User: The target is a bacterial clan AA aspartic protease: MQGIIDKNLVPKIQGVFVVGRKNWIPLDTVLDTGFNDEFCLPRKYFDECDLRFVGTDKYVLANGATVTEAIYLGTIVIDNTLLTALVSLTDDHKALIGTRLLDGKIATLDFKTYEVIVEE

The starting antibody Fv, numbered sequentially along each chain, is: VH: QVQLVQSGAEVKKPGASVKVSCKASGYTFTSYVINWVRQAPGQGLEWMGWIYPNRGRTNYAQKVQGRVTMTADTSTSTAYMDLRSLRSDDTAVYYCARQDSFGSSSSSTFKSVWGQGTTVTVSS VL: DIVMTQTPLSLSVTPGQPASISCKSSQSLDHEGGITLLYWYLQKPGQPPQLLIYEASNRYSGVPDRFSGSGSGTDFTLKISRVEAEDVGIYYCMQALEHPRTFGQGTKVEIK

This is the structural model for those sequences.
């Protein structure tokens, strides 16, 4: 995976898509080390994709509140390669790559050159 | 042909552990979640949890949380359920089942696949 | 947890006659996209459960059209228009909306 650190200092991965029923949908995608699952998809794309419902999971927020979140299986494209992944939904317009997709890899965030590189 | 084949029956004493295997064939193992469901003698069905084999993500029913570990070996297309600190009320038939496909637009190929079941008897 | 309540728990039916099984959930099973996450299974003696109806009303592949499912929200019904000998077993409703997934108590269907 390759990408950039944008002008707001957000690490982004380029060339990420979700596979929709008609086409690949390009995603504005953040590499988020605080997201400890696989992938998070903007909800606005839900009806364009064949996401397979898996179930729910519960998370406890920093303020002690519990959030119940739906989990799906979907297909994303990274490095022109199809990847079946666990997908949750967000009301934000940005997608997330979480740490479960980084496990076993080396992620380099270079805030001098503004490059993001994820290597095997 | 899509198939799940489970390991054979087991007899255990209280406090022991059991590991049930579930070998998948006829489909892409890493594209589906595997659920584990058990059934005590003369009782209904009880969901235990699921695993996504590709990267090992799990979700466990609270009733067995802390005693169960679900794993998968993608090189052999085999899922495992390890239940520890066995009690007599863990006596049941244990099933693995491939997660049914659900979609926002519904797929034309909905397929339900269950293993044959593995009887685990816990007696002192 | 979502509680699933089946009635009746036992049913004895003359061959060729209709049967009806009720399933009620403790909360709505309606999900996004107009999908209701309610499933009906038949467990024949000595066999694993087999799917009959998915998403409240859709017959699974190979299921005879004498089986029909209906309902939404919290109230669901499985109907068998003409019970046959091969229909003997225990019928379960299941919700797939929330974890833990939960089943009804089962309805045992027997032939008179």
């Amino acid at each position: 995976m390759q990408g950039i650190i944008d002008k707001n200092l957000v690490p982004k991965i380029q060339g990420v898509f979700v596979v929709g029923r008609k086409n690949w949908i390009p995603l504005d995608t953040v590499l988020d080390t605080g997201f400890n699952d696989e992938f998070c998809l903007p909800r606005k794309y839900f009806d364009e994709c064949d996401l397979r419902f898996v179930g729910t999971d519960k998370y406890v927020l920093a303020n002690g509140a519990t959030v119940t979140e739906a989990i799906y299986l979907g297909t994303i494209v990274i490095d022109n390669t199809l990847l079946t992944a666990l997908v949750s939904l967000t009301d934000d317009h940005k997608a997330l790559i979480g740490t479960r997709l980084l496990d076993g890899k080396i992620a380099t965030l270079d805030f001098k050159t503004y490059e993001v590189i994820v290597e095997e | 042909q899509v198939q799940l084949v489970q390991s054979g029956a087991e007899v255990k004493k209280p406090g022991a552990s059991v590991k049930v295997s579930c070998k998948a064939s006829g489909y892409t193992f890493t594209s589906y979640v595997i659920n584990w469901v058990r059934q005590a003698p003369g009782q209904g069905l009880e969901w235990m949890g699921w695993i996504y084999p590709n990267r090992g993500r799990t979700n466990y029913a609270q009733k067995v949380q802390g005693r169960v570990t679900m794993t998968a070996d993608t090189s052999t297309s085999t899922a495992y359920m390890d239940l520890r600190s066995l009690r007599s009320d863990d006596t049941a038939v244990y099933y693995c089942a491939r997660q049914d496909s659900f979609g926002s637009s519904s797929s034309s190929t909905f397929k339900s696949v269950w293993g044959q079941g593995t009887t685990v008897t816990v007696s002192s | 947890d979502i509680v699933m309540t089946q009635t009746p728990l036992s049913l004895s039916v003359t061959p060729g006659q209709p049967a009806s099984i009720s399933c009620k959930s403790s909360q709505s099973l309606d999900h996004e996209g107009g999908i209701t996450l309610l499933y009906w299974y038949l467990q024949k003696p000595g066999q694993p459960p087999q799917l009959l109806i998915y998403e409240a009303s859709n017959r699974y592949s190979g299921v005879p059209d004498r089986f029909s499912g209906s309902g939404s929200g919290t109230d669901f019904t499985l109907k068998i228009s003409r019970v046959e000998a091969e229909d003997v077993g225990i019928y379960y409703c299941m919700q797939a909306l929330e974890h833990p997934r939960t089943f009804g108590q089962g309805t045992k269907v027997e032939i008179k």

Reply: All structures and effects on binding described here are computed, not measured.

User: Heavy-chain S104, in CDR-H3, contacts target F46 and hydrogen-bonds to the F46 and C49 backbones. What does S104T do?

Reply: Predicted affinity is about the same, so the starting design remains the baseline. Threonine makes no lasting contact, but light-chain E32 now meets target F46, perhaps compensating.

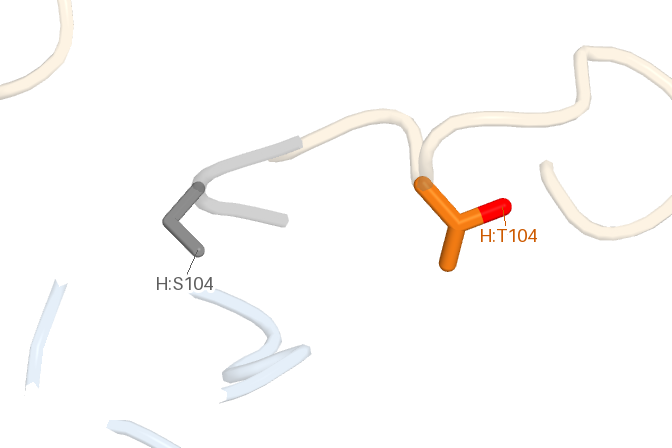
Heavy-chain S104T, with no target residue near enough to draw; close-ups show old side chains gray, new ones orange and target residues blue. Dashes in these pictures mark polar contacts in a single prediction; some don't hold up in repeat predictions, and the text doesn't count them.

User: What about heavy-chain Y52F with S101P? Y52, in CDR-H2, touches target L73 and L86 and hydrogen-bonds to the T84 backbone; S101 grazes target R52.

Reply: Predicted binding hardly changes, and the baseline stays. Proline finds no stable partner. Phenylalanine loses the hydrogen bond but lies against target E38, L73, T84, A85 and L86, suggesting the hydroxyl is dispensable.

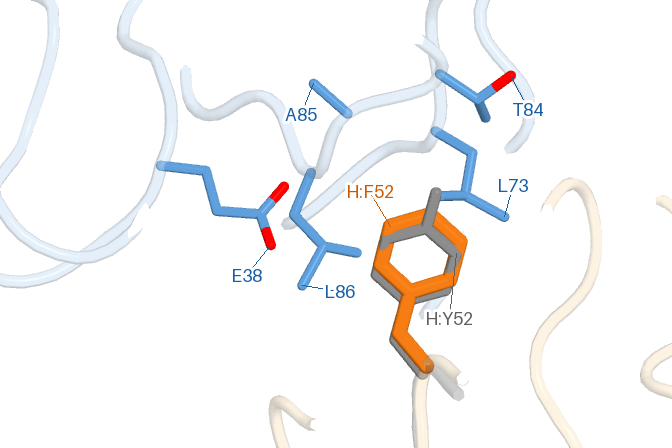
Heavy-chain Y52F with target E38, L73 and T84 to L86.

User: And heavy-chain S101L, replacing that same lightly engaged CDR-H3 serine?

Reply: This mutant is predicted to bind more tightly and becomes the baseline. Leucine rests against target F53 and V54, probably burying a hydrophobic stretch of strand that serine leaves uncovered.

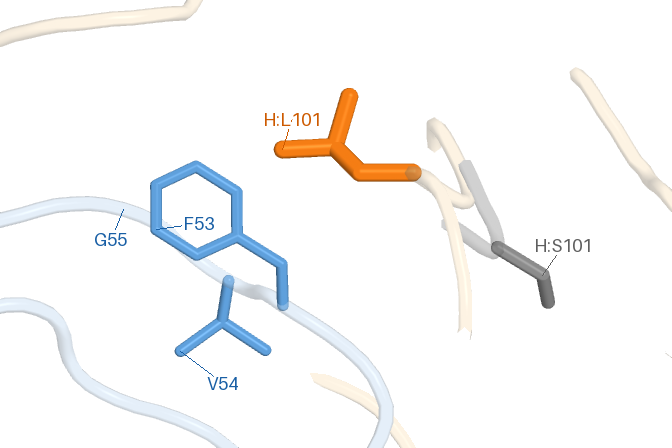
Heavy-chain S101L with target F53, V54 and G55.

User: Next come heavy-chain G56Q, where glycine brushes target R100, and L101F, at the leucine just added.

Reply: Predicted affinity is lower, so neither is kept. Glutamine has no consistent contact, and phenylalanine trades the F53 and V54 packing for a backbone hydrogen bond with target F53. The ring may fit poorly, though either substitution could be responsible.

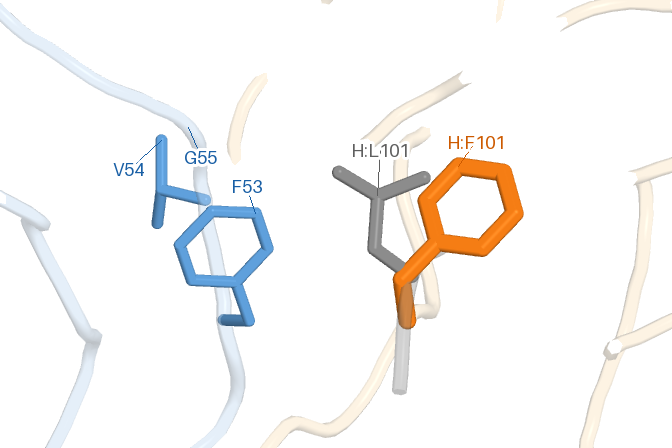
Heavy-chain L101F with target F53, V54 and G55.

User: Heavy-chain Y32, in CDR-H1, leans on target R52, and S104 now only skims target D50. How do Y32L and S104A fare?

Reply: The pair is predicted to bind much more weakly and is dropped. Leucine still touches target R52 and alanine meets F46, but heavy-chain S31 and F102 lose their backbone hydrogen bonds to target R52 and F53. The loops may shift against that strand.

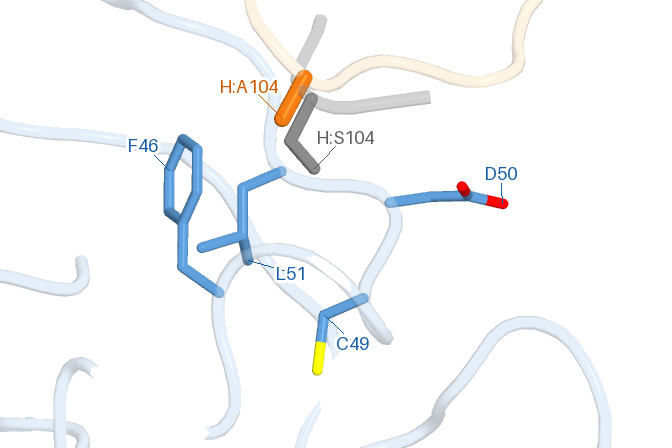
Heavy-chain S104A with target F46, C49, D50 and L51.

User: What about heavy-chain R55K and G56A with light-chain E98Q? R55 forms a salt bridge with target E38, touches target L101 and hydrogen-bonds to the T84 backbone. G56 grazes target R100, and E98 grazes T56 and T68.

Reply: Predicted affinity is far lower, and the baseline stands. The complex cannot be modelled reliably, leaving the new contacts unknown. Lysine may not reproduce arginine's several interactions, or the loop may need glycine's flexibility.

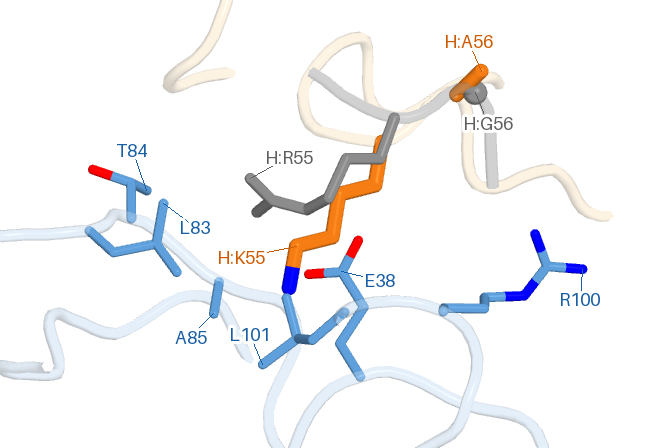
Heavy-chain R55K and G56A, overlaid on the baseline pose, with target E38, T84, R100 and L101.

User: How about heavy-chain T30I, N59M and L101F? T30 brushes target T84, N59 hydrogen-bonds to the T56 backbone, and L101 covers F53 and V54.

Reply: This mutant is predicted to bind more weakly and is discarded. Isoleucine makes no lasting contact, methionine meets target D57 without the hydrogen bond, and phenylalanine moves to target R52. Lost packing on F53 and V54 is again a possible cause.

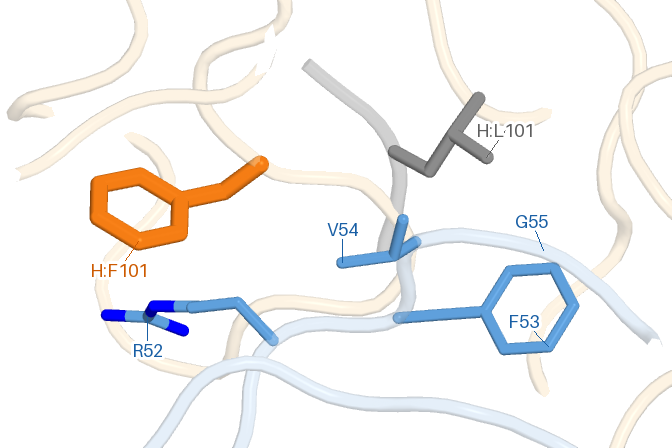
Heavy-chain L101F with target R52 to G55.

User: Heavy-chain Y52 sits against target E38, L73, T84 and L86, with N59 and L101 placed as before. What follows from Y52R, N59F and L101K?

Reply: Much weaker binding is predicted, with no trustworthy pose, so none is retained. Two charges enter largely hydrophobic sites, which could be costly, but their effects cannot be separated from that of N59F.

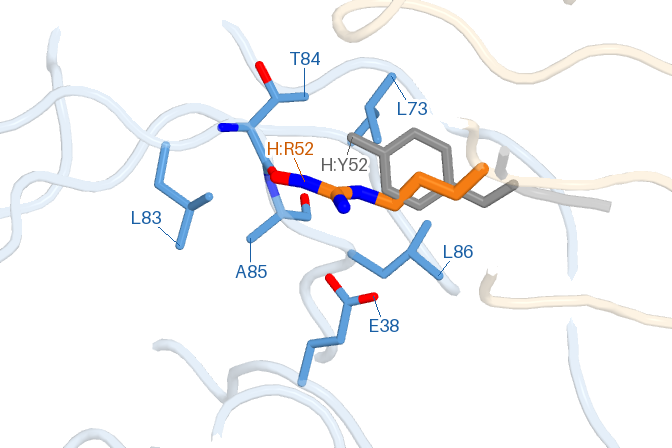
Heavy-chain Y52R with target E38, L73 and L83 to L86.

User: In CDR-H1, the heavy-chain S31 backbone hydrogen-bonds to target R52, and V33 touches V54. What do S31D and V33L do?

Reply: Predicted affinity is higher, and both join the baseline. Aspartate keeps the backbone bond and adds a hydrogen bond to target T84, while leucine stays on V54. Light-chain L97 gains backbone bonds to target T56 as heavy-chain N59 and light-chain H99 each lose one. The new T84 contact may help, but neither substitution is tested alone.

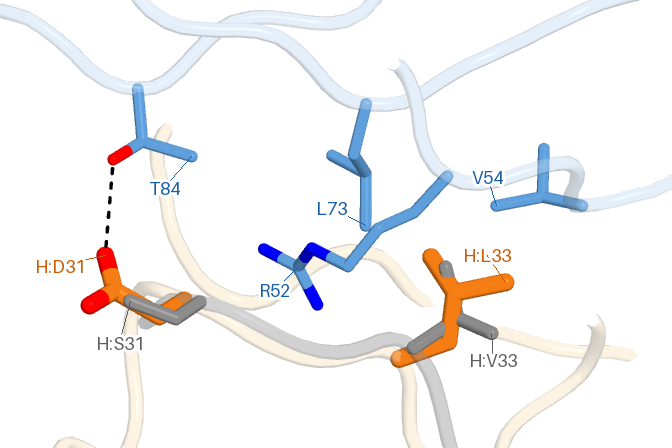
Heavy-chain S31D and V33L with target R52, V54, L73 and T84.

User: Heavy-chain R57 forms salt bridges with target D37 and D57 and touches L86 and the like-charged R100; S108 has no stable contact. What about R57Y with S108R?

Reply: The mutant is predicted to bind far more weakly and is set aside. Tyrosine still touches target L86 and R100, and heavy-chain R108 finds no partner. Losing both salt bridges probably outweighs any relief from repulsion.

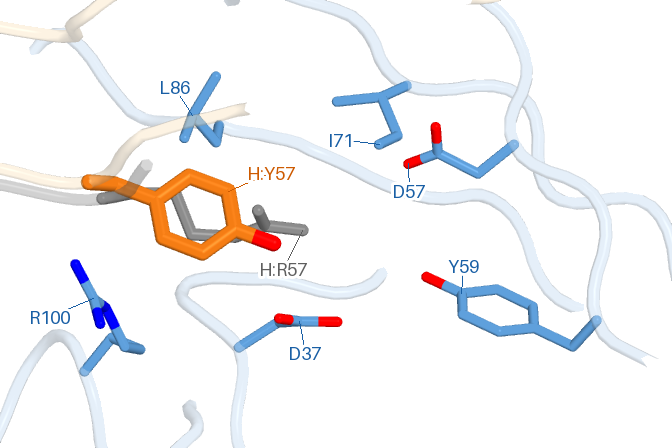
Heavy-chain R57Y with target D37, D57, L86 and R100.

User: And heavy-chain R57P alone, at that same bridging arginine?

Reply: Predicted affinity is lower, so arginine stays. Proline touches only target L86. This supports a role for the salt bridges, though proline may also strain the loop.

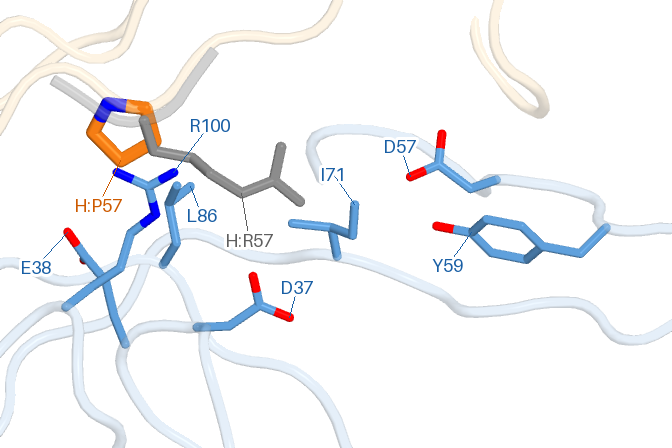
Heavy-chain R57P with target D37, D57, L86 and R100.

User: Heavy-chain L101 spans target F53 and V54, and the S105 backbone hydrogen-bonds to target D50. How do L101V and S105N compare?

Reply: They are predicted to bind more weakly than the baseline, which stands. Valine reaches only V54, and asparagine loses the D50 bond. Valine may be too short, but either loss could matter.

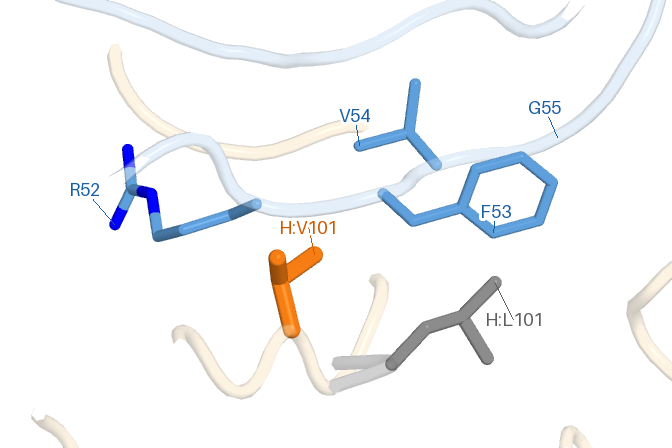
Heavy-chain L101V with target R52 to G55.

User: What about heavy-chain Y52Q? Tyrosine currently touches target E38, L73, T84, A85 and L86 and hydrogen-bonds to the T84 backbone.

Reply: Predicted affinity is essentially unchanged, and tyrosine stays. Glutamine retains the L86 contact and hydrogen-bonds to E38, perhaps offsetting the lost packing. A ring seems optional here.

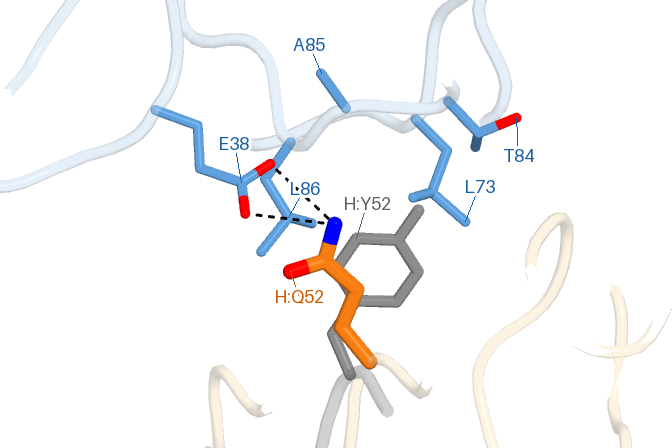
Heavy-chain Y52Q with target E38, L73 and T84 to L86.

User: Consider heavy-chain Y52R and L101R, at those same two patches, with light-chain L97R, where the backbone hydrogen-bonds to target T56.

Reply: Predicted affinity is far lower, and all are dropped. No dependable pose emerges to explain it, though partly burying positive charges at heavy-chain 52 and 101 is again a plausible cost.

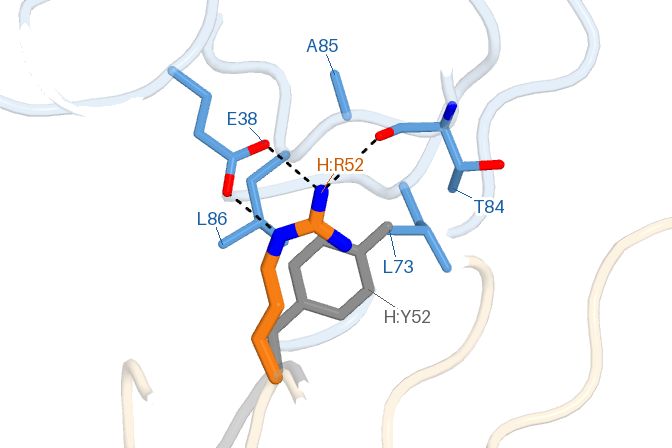
Heavy-chain Y52R with target E38, L73 and T84 to L86.

User: What about heavy-chain Y52F and S104T with light-chain E98Q? Y52 holds its usual patch, S104 grazes target R21 and D50, and E98, in CDR-L3, grazes T56 and K58.

Reply: This mutant is predicted to bind more tightly and becomes the baseline. Phenylalanine keeps tyrosine's packing, and glutamine rests on target K58. Threonine nestles against target F46 and L51, with hydrogen bonds to R21 and the C49 and L51 backbones. That network may help, but S104T alone is neutral in the starting design, so credit belongs to the combination in this background.

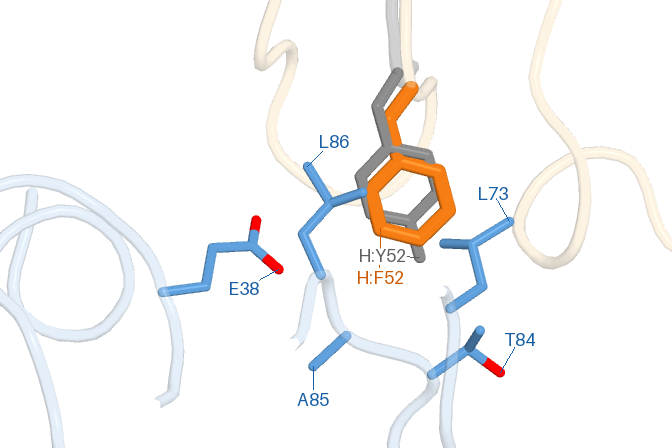
Heavy-chain Y52F with target E38, L73 and T84 to L86.

User: Light-chain H99 touches target V54 and G55 and hydrogen-bonds to D57 and, backbone to backbone, T56. What does H99Q do?

Reply: Weaker binding is predicted, so histidine stays. Glutamine keeps the T56 bond and touches D57, but loses the D57 hydrogen bond and the V54 and G55 packing. Histidine's flat ring probably suits this strand better.

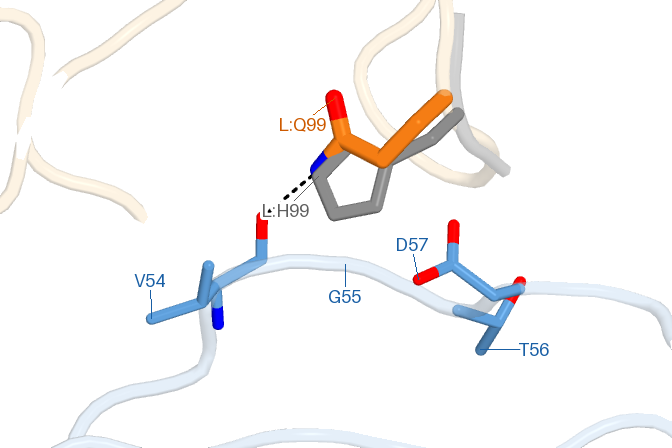
Light-chain H99Q with target V54 to D57.

User: Which design is best overall?

Reply: The one carrying heavy-chain S31D, V33L, Y52F, S101L and S104T with light-chain E98Q. It is predicted to bind much more tightly than the starting design, with a confidently modelled interface.

Its sequence is: VH: QVQLVQSGAEVKKPGASVKVSCKASGYTFTDYLINWVRQAPGQGLEWMGWIFPNRGRTNYAQKVQGRVTMTADTSTSTAYMDLRSLRSDDTAVYYCARQDLFGTSSSSTFKSVWGQGTTVTVSS VL: DIVMTQTPLSLSVTPGQPASISCKSSQSLDHEGGITLLYWYLQKPGQPPQLLIYEASNRYSGVPDRFSGSGSGTDFTLKISRVEAEDVGIYYCMQALQHPRTFGQGTKVEIK

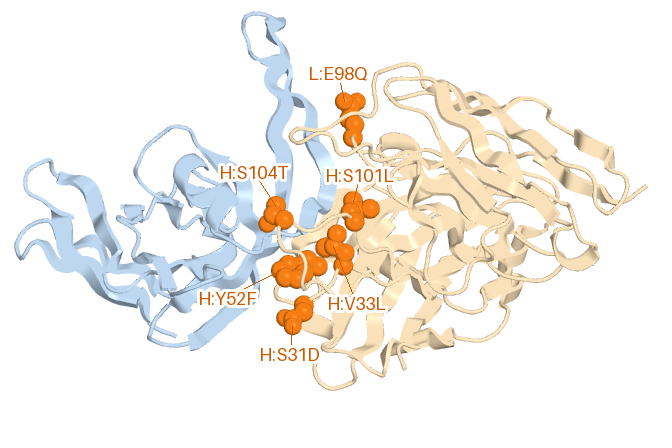
The final complex, target pale blue and binder pale orange, with substituted side chains as orange spheres.

User: What does this target want from a binder?

Reply: The predictions favor backbone hydrogen bonds along the target strand from R52 to T56, with hydrophobic cover over F53 and V54. Leucine at heavy-chain 101 gives the clearest gain, and histidine at light-chain 99 is preferred to glutamine.

They also favor arginine at heavy-chain 57, facing target D37, and, less certainly, at 55, facing E38. Heavy-chain 52, beside target L73 and L86, accepts phenylalanine, tyrosine or glutamine. Heavy-chain D31 near target T84, L33 on V54, T104 near F46 and L51, and light-chain Q98 on K58 are supported only in combinations.

The predictions argue against removing heavy-chain R57. On evidence from combined substitutions only, they also discourage positive charges at heavy-chain 52 and 101, phenylalanine or valine at 101, and replacing heavy-chain Y32 or G56.